An aspartate on a short helix near the N-terminus marks this site on the target, a bacterial thioesterase. The binder is a 126-residue nanobody. All structures and binding outcomes here come from computation, not measurement.

Target: MTKPTTLPDIADYPARVTVPLRYNDTDRQGHVNNAVFVTLLETGRVRLLYSGDKGLSPPGTQFVIANLNLDYVAELDWRYPTEVGSGIAKIGTSSIQFSQMIVQEGKVAGRAETVIVLMDDKTRKATPIPDETRALLRQFALPGMVE

Starting binder: DVQLVESGGGLVQAGGSLRLSCAASGFTFSSVHMYWGRQAPGKGREWVSGISPSGRRTAYASSVKGRFTISRDNAKNTLYLQMNNLKPEDTALYYCVKGPGYVDLNNDDPAGPWYWGQGTQVTVSS

Co-folded model of the target and the binder:
């Protein structure tokens, strides 16, 4: 038996969530709708940012998406769960850049680069990410994360 | 117990090469990001290089990019740093560093802790 080369791509992502699909996620031809990929990526970010008692956004703020670059690599099969991997490539003054991946049954289905911004609820303007939040985000850093 | 044992340091002339190794035990090596850090005399610790669990993602501090190569052998639980074209400013105690493992967000588990080895001395003479 040859040495496996089989460590899956998602192994390189410090945060992971398993998300089932539903038959209702398919179109009439039985293909999972491309819009579902966006929902899966969002689930990965939301679970990272808002897990635990208080989540990572300070009171009176929220994270909002500023940019999503998504590559559709393979179709999804609704009968199998997906796994969404997420890691942080950059923490700016008010922004977080994620690198994300959707995998099903060991195969990459999608790749994304996503930028979110911390927004003050009252002013509706970007607000700096507090040091406490930055410290927590660093546990999800990809190698070479920029601040 | 997590153990990180560095080796391969020593005295070398400027322009020379060394290969550092780190033998890891007490955790699932293939599931964590690994790093090299260093501390020059009288200075704080600095990040040198990092590598993802699969080895497919690597990163380097700008001061060592192009001269140093990080690698891992998951079958041997070993991390490496190939250091070429060494300079006197590379003189430092070099640390193997275990990063946190991945976090399964279905369970809201916290990331594991960081661990630093005791280091191996690299001295580059002019």
């Amino acid at each position: 038996m040859t040495k496996p080369t089989t460590l899956p791509d998602i192994a390189d992502y410090p945060a992971r969530v398993t998300v089932p699909l539903r038959y209702n996620d398919t179109d009439r031809q039985g293909h999972v709708n491309n819009a579902v990929f966006v929902t899966l990526l969002e689930t990965g970010r939301v679970r990272l940012l808002y897990s635990g008692d208080k989540g990572l956004s300070p009171p009176g703020t929220q994270f909002v998406i500023a940019n999503l670059n998504l590559d559709y690599v393979a179709e999804l099969d609704w009968r199998y769960p997906t796994e969404v991997g997420s890691g942080i490539a950059k923490i700016g003054t008010s922004s977080i850049q994620f690198s994300q991946m959707i995998v099903q049954e060991g195969k990459v289905a999608g790749r994304a680069e996503t930028v979110i911004v911390l927004m003050d609820d009252k002013t509706r303007k970007a607000t700096p990410i507090p040091d406490e939040t930055r410290a927590l985000l660093r546990q999800f850093a990809l190698p070479g994360m920029v601040e | 117990d997590v153990q990180l044992v560095e080796s391969g340091g020593g005295l070398v002339q400027a322009g020379g090469s060394l290969r550092l190794s780190c033998a890891a035990s007490g955790f699932t090596f293939s599931s964590v990001h690994m790093y090299w850090g260093r501390q020059a005399p009288g200075k704080g610790r600095e990040w040198v290089s990092g590598i993802s669990p699969s080895g497919r993602r690597t990163a380097y501090a700008s001061s060592v990019k192009g001269r140093f190569t990080i690698s891992r052998d998951n079958a041997k639980n070993t991390l490496y740093l190939q250091m070429n074209n060494l300079k006197p400013e590379d003189t430092a105690l070099y640390y193997c560093v275990k990063g946190p493992g991945y976090v399964d967000l279905n369970n809201d588990d916290p990331a594991g802790p960081w661990y630093w080895g005791q280091g191996t001395q690299v001295t580059v003479s002019s």

Numbering is sequential along each chain, without an antibody scheme. That aspartate, target D12, initially hydrogen bonds with binder H33, S52 and S54 and forms a salt bridge with binder R56. CDR3 runs along target P14 to T18 and reaches R47 and F140. Each design mutates the reference, the best binder so far.

## Design 1

Carrying H33G and R57W, the binder is predicted to bind better than the starting reference. CDR1 gives up the histidine's contacts with target D12, P14 and P143. In CDR2, where arginine only grazed the surface, tryptophan settles against target P8, Y13, L142 and P143. A broad ring plausibly suits this largely nonpolar patch, though neither mutation is isolated. Both carry forward.

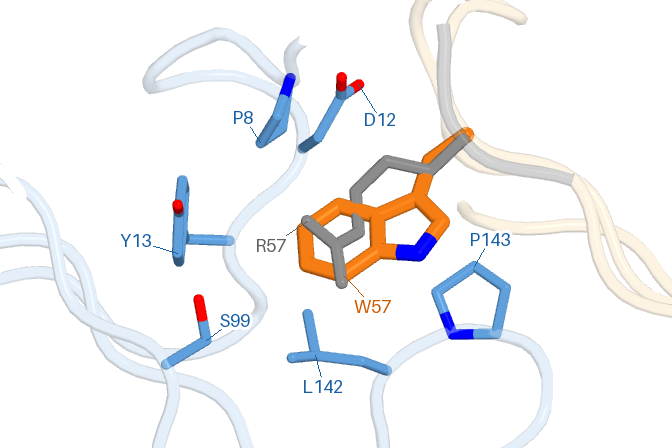
R57W near target P8, Y13, L142 and P143, with the old side chain gray, the new one orange and target residues blue. Here and below, any dashes link polar atoms that lie close in one sampled model; some don't hold up in repeat predictions, and the text doesn't count them.

## Design 2

The takeaway for S54F with L105F: predicted binding deteriorates sharply, and no reliable complex emerges. Phenylalanine removes the CDR2 hydroxyl that bonded to target D12 and enlarges the CDR3 residue lying against target A15 to V17, R47 and L48. Either could be responsible. The reference stays.

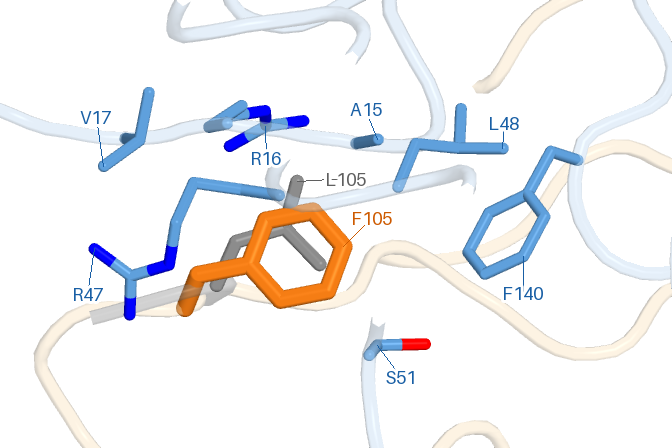
L105F beside target A15 to V17, R47 and L48.

## Design 3

The computed affinity of the G33N, N106D, D108L variant comes out ahead of the reference. N33 hydrogen bonds to the backbone of target A141 and meets P143, while binder Y35 gains a bond to the backbone of L142. In CDR3, D106 drops the asparagine's contacts with target V17 and T18, and L108 lightly brushes L56, Q139 and F140. Better anchoring of CDR1 may outweigh those losses. All three mutations join the reference.

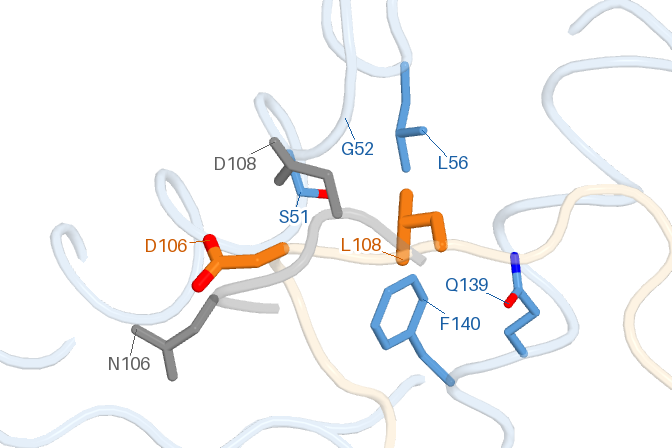
D108L and N106D near target S51, L56, Q139 and F140, with the old binder laid onto the new pose.

## Design 4

R56E with W57L is entered as strongly unfavorable for predicted binding. E56 trades a hydrogen bond to the backbone of target L7 for one to T6, and brings negative charge toward an acidic stretch. L57 retains only target P8, losing Y13, S99, L142 and P143, so leucine seems too small to span the patch. Neither is kept.

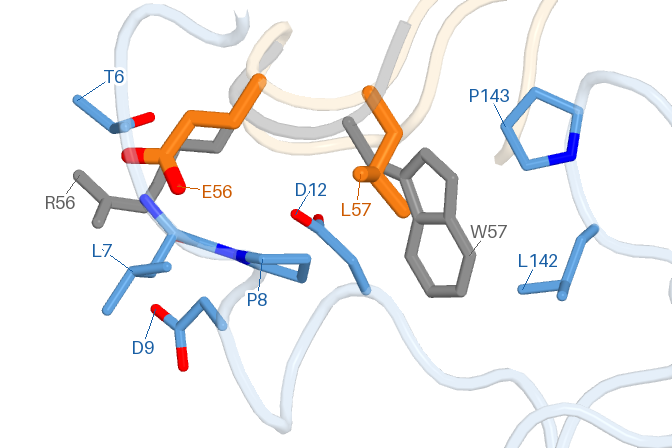
W57L and R56E near target T6 to D9, D12, L142 and P143.

## Design 5

Versus the reference, G50F with S54K is predicted to bind far worse, with no dependable placement. Binder G50 lay just beside target P143, where a ring may not fit. Lysine could complement target D12 in charge, but probably cannot reproduce serine's short-range hydrogen bond. Both are dropped.

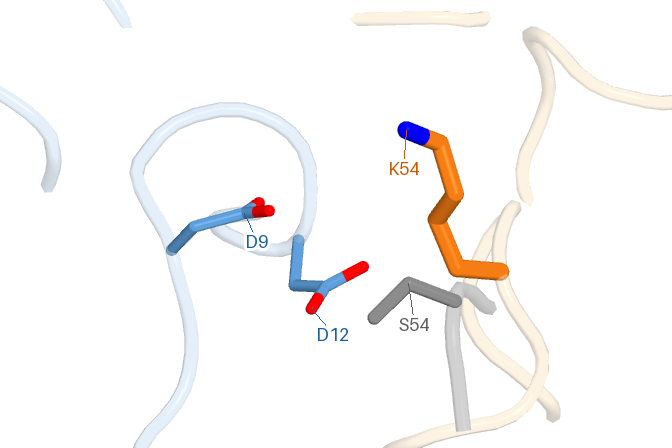
S54K beside target D9 and D12.

## Design 6

As a result of G101Q and L105W, predicted affinity is lost. Q101 finds no lasting partner. W105 keeps target R47 and S51 and adds V17 and a bond to the R16 backbone, but leaves F140. Binder V103 also loses its backbone bond with target P14, suggesting that CDR3 shifts to make room. The reference is unchanged.

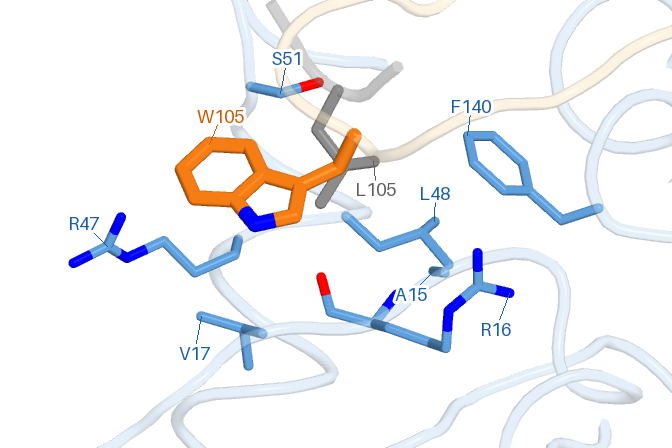
L105W among target R16, V17, R47, S51 and F140.

## Design 7

With A59T and Y102W, the binder is severely impaired in predicted binding. Both residues extend their contacts, T59 to target P143 and G144, and W102 to P14 alongside R16. However, binder Y35 loses its bond to target L142, and W57 loses S99. Added bulk may displace more useful interactions, and neither mutation is retained.

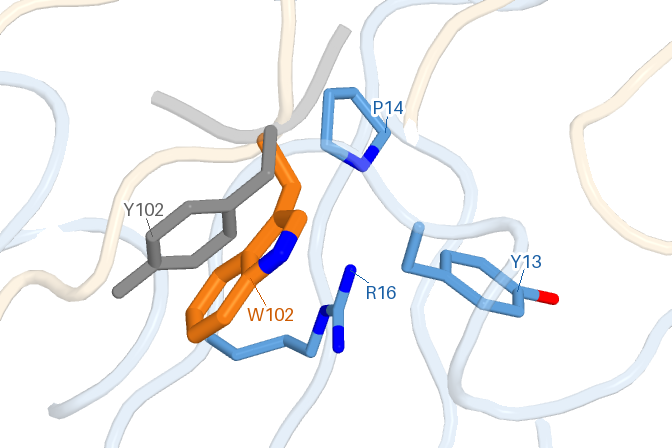
Y102W beside target Y13, P14 and R16.

## Design 8

For Y35W, Y102W and L105V together, modelled binding deteriorates. W35 still meets target P143 but, without the tyrosine hydroxyl, loses the bond to L142. W102 keeps target R16, while the shorter V105 no longer reaches R47. A new bond from binder D106 to the target G52 backbone apparently fails to compensate. The reference stands.

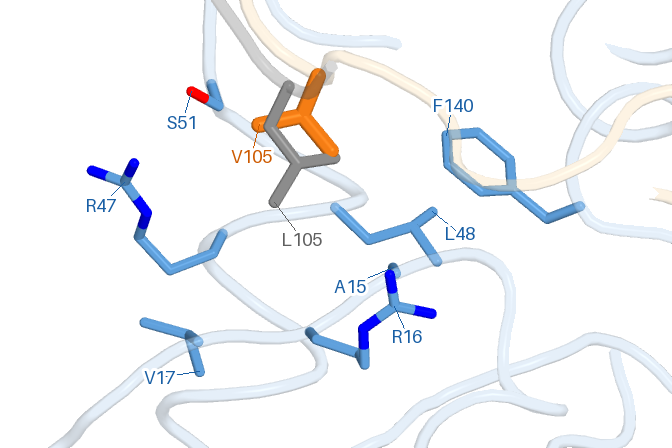
L105V among target R47, L48, S51 and F140.

## Design 9

The predicted affinity of the I51F, D109L variant falls far behind the reference. Binder position 51 remains marginal to target P143, and position 109 loses its backbone bond to target Q139. Binder L105 slides from target S51 and F140 toward A15 and R16. Phenylalanine might disturb the base of CDR2, but the contacts do not establish a cause. Both are discarded.

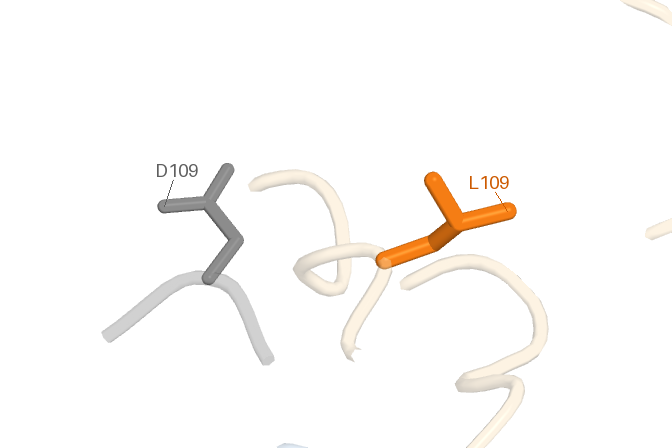
D109L, with the old binder laid onto the new pose and no target residue close enough to draw.

## Design 10

R56Y with G101Y registers as roughly neutral for predicted binding. Y56 exchanges the bond to target L7 for a broad contact along K3, T6, L7 and P8, while Y101 only skims R16. Binder Y35 loses target L142 and P143, so gains and losses may cancel. The reference is retained.

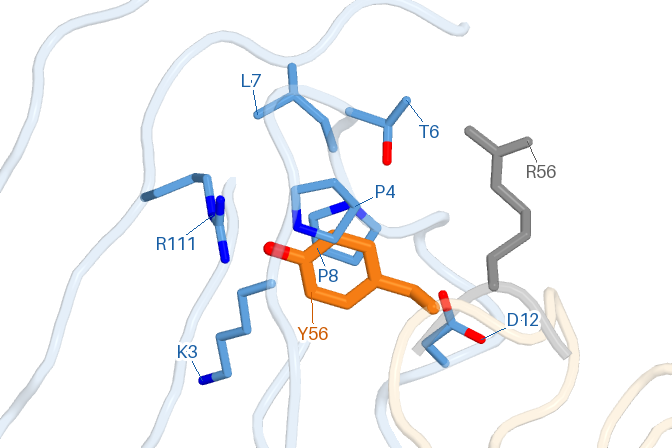
R56Y beside target K3, T6, L7 and P8.

## Design 11

Against the reference, N33R, S52D and P100F together are expected to bind far worse, and the complex cannot be placed reliably. Binder S52 hydrogen bonded to target D12, which an aspartate would probably repel. R33 and F100 also add bulk where compact residues met target A141, P143 and Q139. None carries forward.

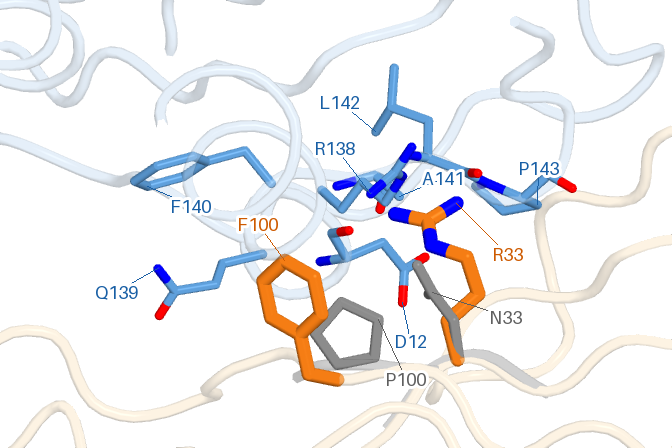
N33R and P100F near target R138 to P143, with the variant laid onto the earlier design's pose.

## Design 12

Following P53N, R56T and P100V, much predicted affinity is lost. T56 hydrogen bonds to target T6 and D12, but N53 and V100 only graze D12 and Q139, which the prolines contacted closely. Proline restricts the backbone, so replacing these may loosen CDR2 and CDR3. The reference stays.

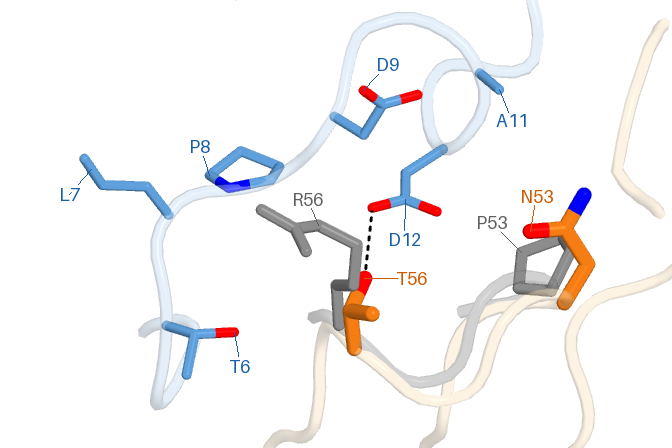
R56T and P53N near target T6 to D9, A11 and D12.

## Design 13

Carrying S54Y and W114V, the binder is heavily impaired in predicted binding and has no trustworthy pose. Valine removes the CDR3 ring that touched target A141 and bonded to the R138 backbone. Like phenylalanine and lysine, tyrosine may be too large for serine's place beside target D12, although each came with another mutation. Neither change is kept.

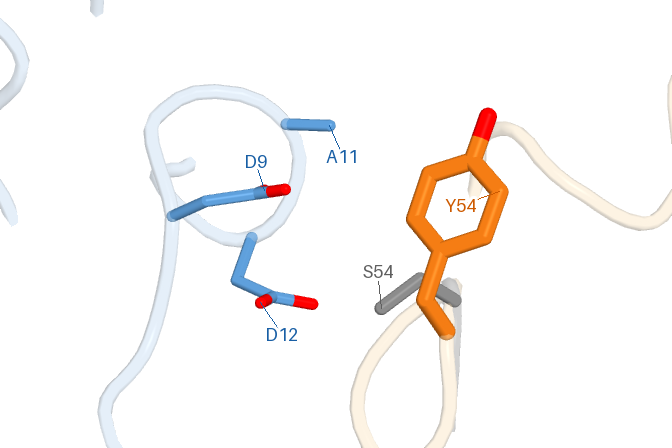
S54Y beside target D9, A11 and D12.

## Design 14

The takeaway for Y35V with G101N: computed binding weakens. V35 loses both target L142 and P143, and N101 makes no stable contact. Binder Y102 moves from target R16 to D12 and Y13. As with tryptophan at position 35, the missing hydroxyl is a plausible cost. The reference holds.

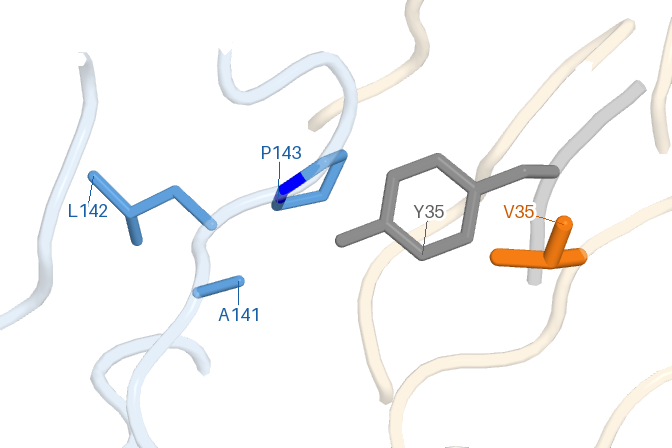
Y35V beside target A141, L142 and P143.

## Design 15

Set against the reference, the G112N, W114F variant comes out ahead in predicted affinity. N112 has no persistent partner, and F114 loses the bond to target R138 and only brushes A141. Between them, binder P113 newly rests against R138. The end of CDR3 may sit more comfortably, but the contacts explain little of the gain. Both mutations enter the reference.

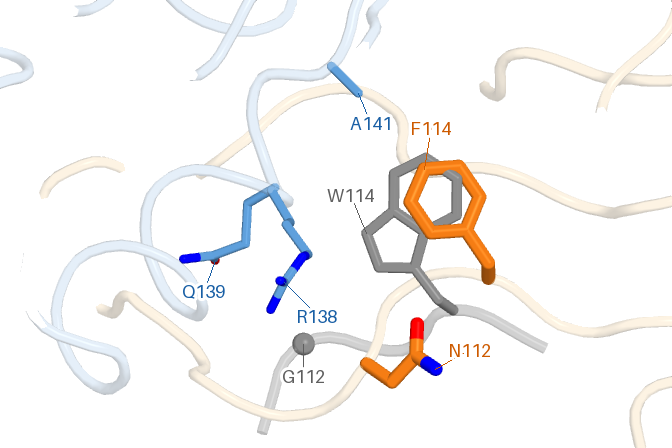
W114F and G112N near target R138, Q139 and A141.

## Design 16

N33Y with W57S goes down as strongly unfavorable for predicted binding, without a credible pose. Tyrosine replaces the small amide bonded to target A141, and serine removes the ring spanning P8, Y13, S99, L142 and P143. Crowding at one position and a gap at the other could both contribute. Both are set aside.

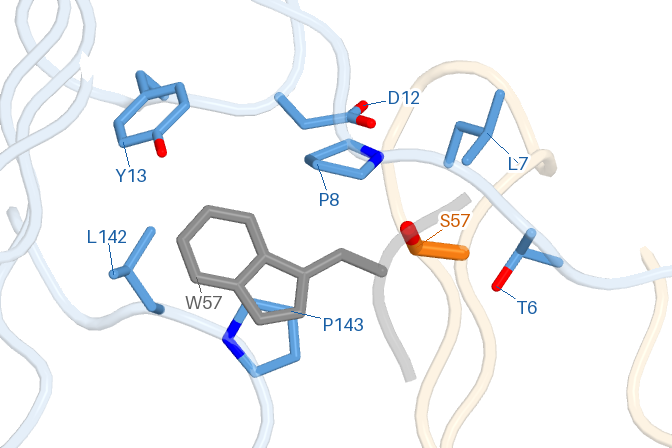
W57S near target P8, Y13, L142 and P143.

## Design 17

Versus the reference, N33W with A59V is modelled as binding far worse, again with no reliable placement. Both enlarge residues that touch target P143. Together with the designs carrying R33, Y33 and T59, this suggests limited room around that proline. The reference is unchanged.

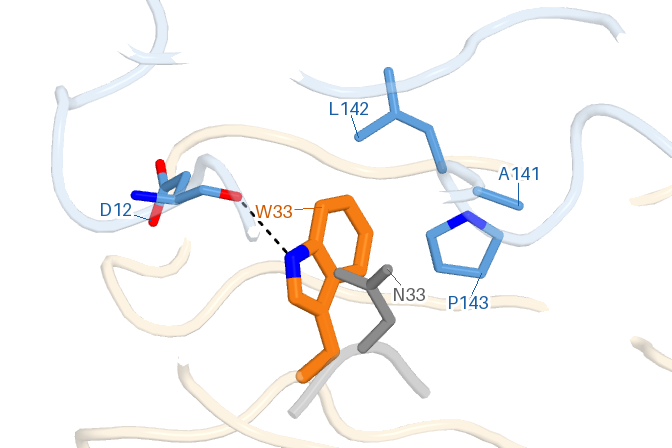
N33W beside target D12 and A141 to P143.

## Design 18

As a result of L108M and D109L, predicted affinity is neither clearly gained nor lost. M108 extends from target Q139 to L136 and F140, and binder D106 forms a salt bridge with target R47. L109 again loses the backbone bond to Q139. D109L is tolerated here, which casts suspicion on I51F in design 9, though the backgrounds differ. Neither mutation is adopted.

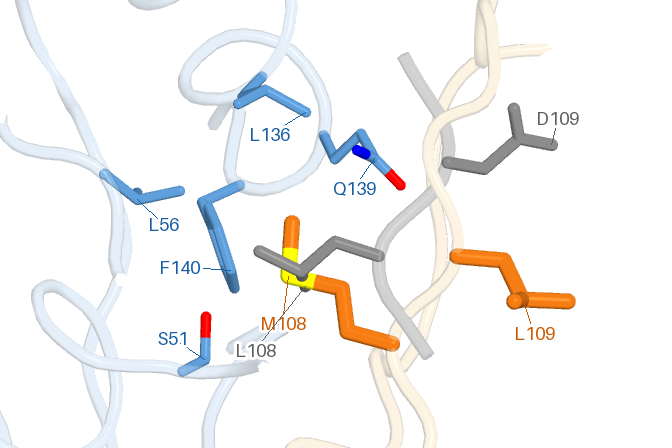
L108M and D109L near target L136, Q139 and F140.

## What the target wants

Design 15 is the best overall, with a confidently modelled interface and far better predicted binding than the start. It carries H33N, R57W, N106D, D108L, G112N and W114F.

Final binder: DVQLVESGGGLVQAGGSLRLSCAASGFTFSSVNMYWGRQAPGKGREWVSGISPSGRWTAYASSVKGRFTISRDNAKNTLYLQMNNLKPEDTALYYCVKGPGYVDLDNLDPANPFYWGQGTQVTVSS

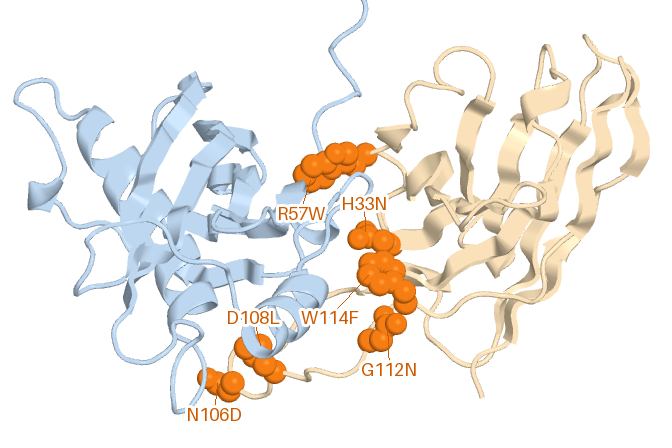
The final complex, with the target pale blue, the binder pale orange and side chains that differ from the start as orange spheres.

Because mutations always come in groups, preferences at single positions are inferences. The predictions favor small hydroxyl side chains at binder 52 and 54 to bond with target D12, with P53 between them. They favor a broad aromatic at binder 57 across target P8, Y13, L142 and P143. Binder N33 and Y35 supply well-placed hydrogen bonds to the backbone of target A141 and L142, while binder 50 and 59 appear best left small.

In CDR3, the predictions favor P100 against target Q139, Y102 against R16, V103 pairing with the P14 backbone, and a medium-sized leucine at 105 between R47 and F140. Binder 108 accepts leucine or methionine, and the N112, F114 pair is preferred, with P113 meeting target R138.

The changes to avoid are bulky residues at binder 33 and 54, added negative charge near target D12, shrinking W57, removing the Y35 hydroxyl, and replacing the prolines at 53 and 100. Extra contacts alone do not reliably improve predicted binding, especially when existing ones are displaced.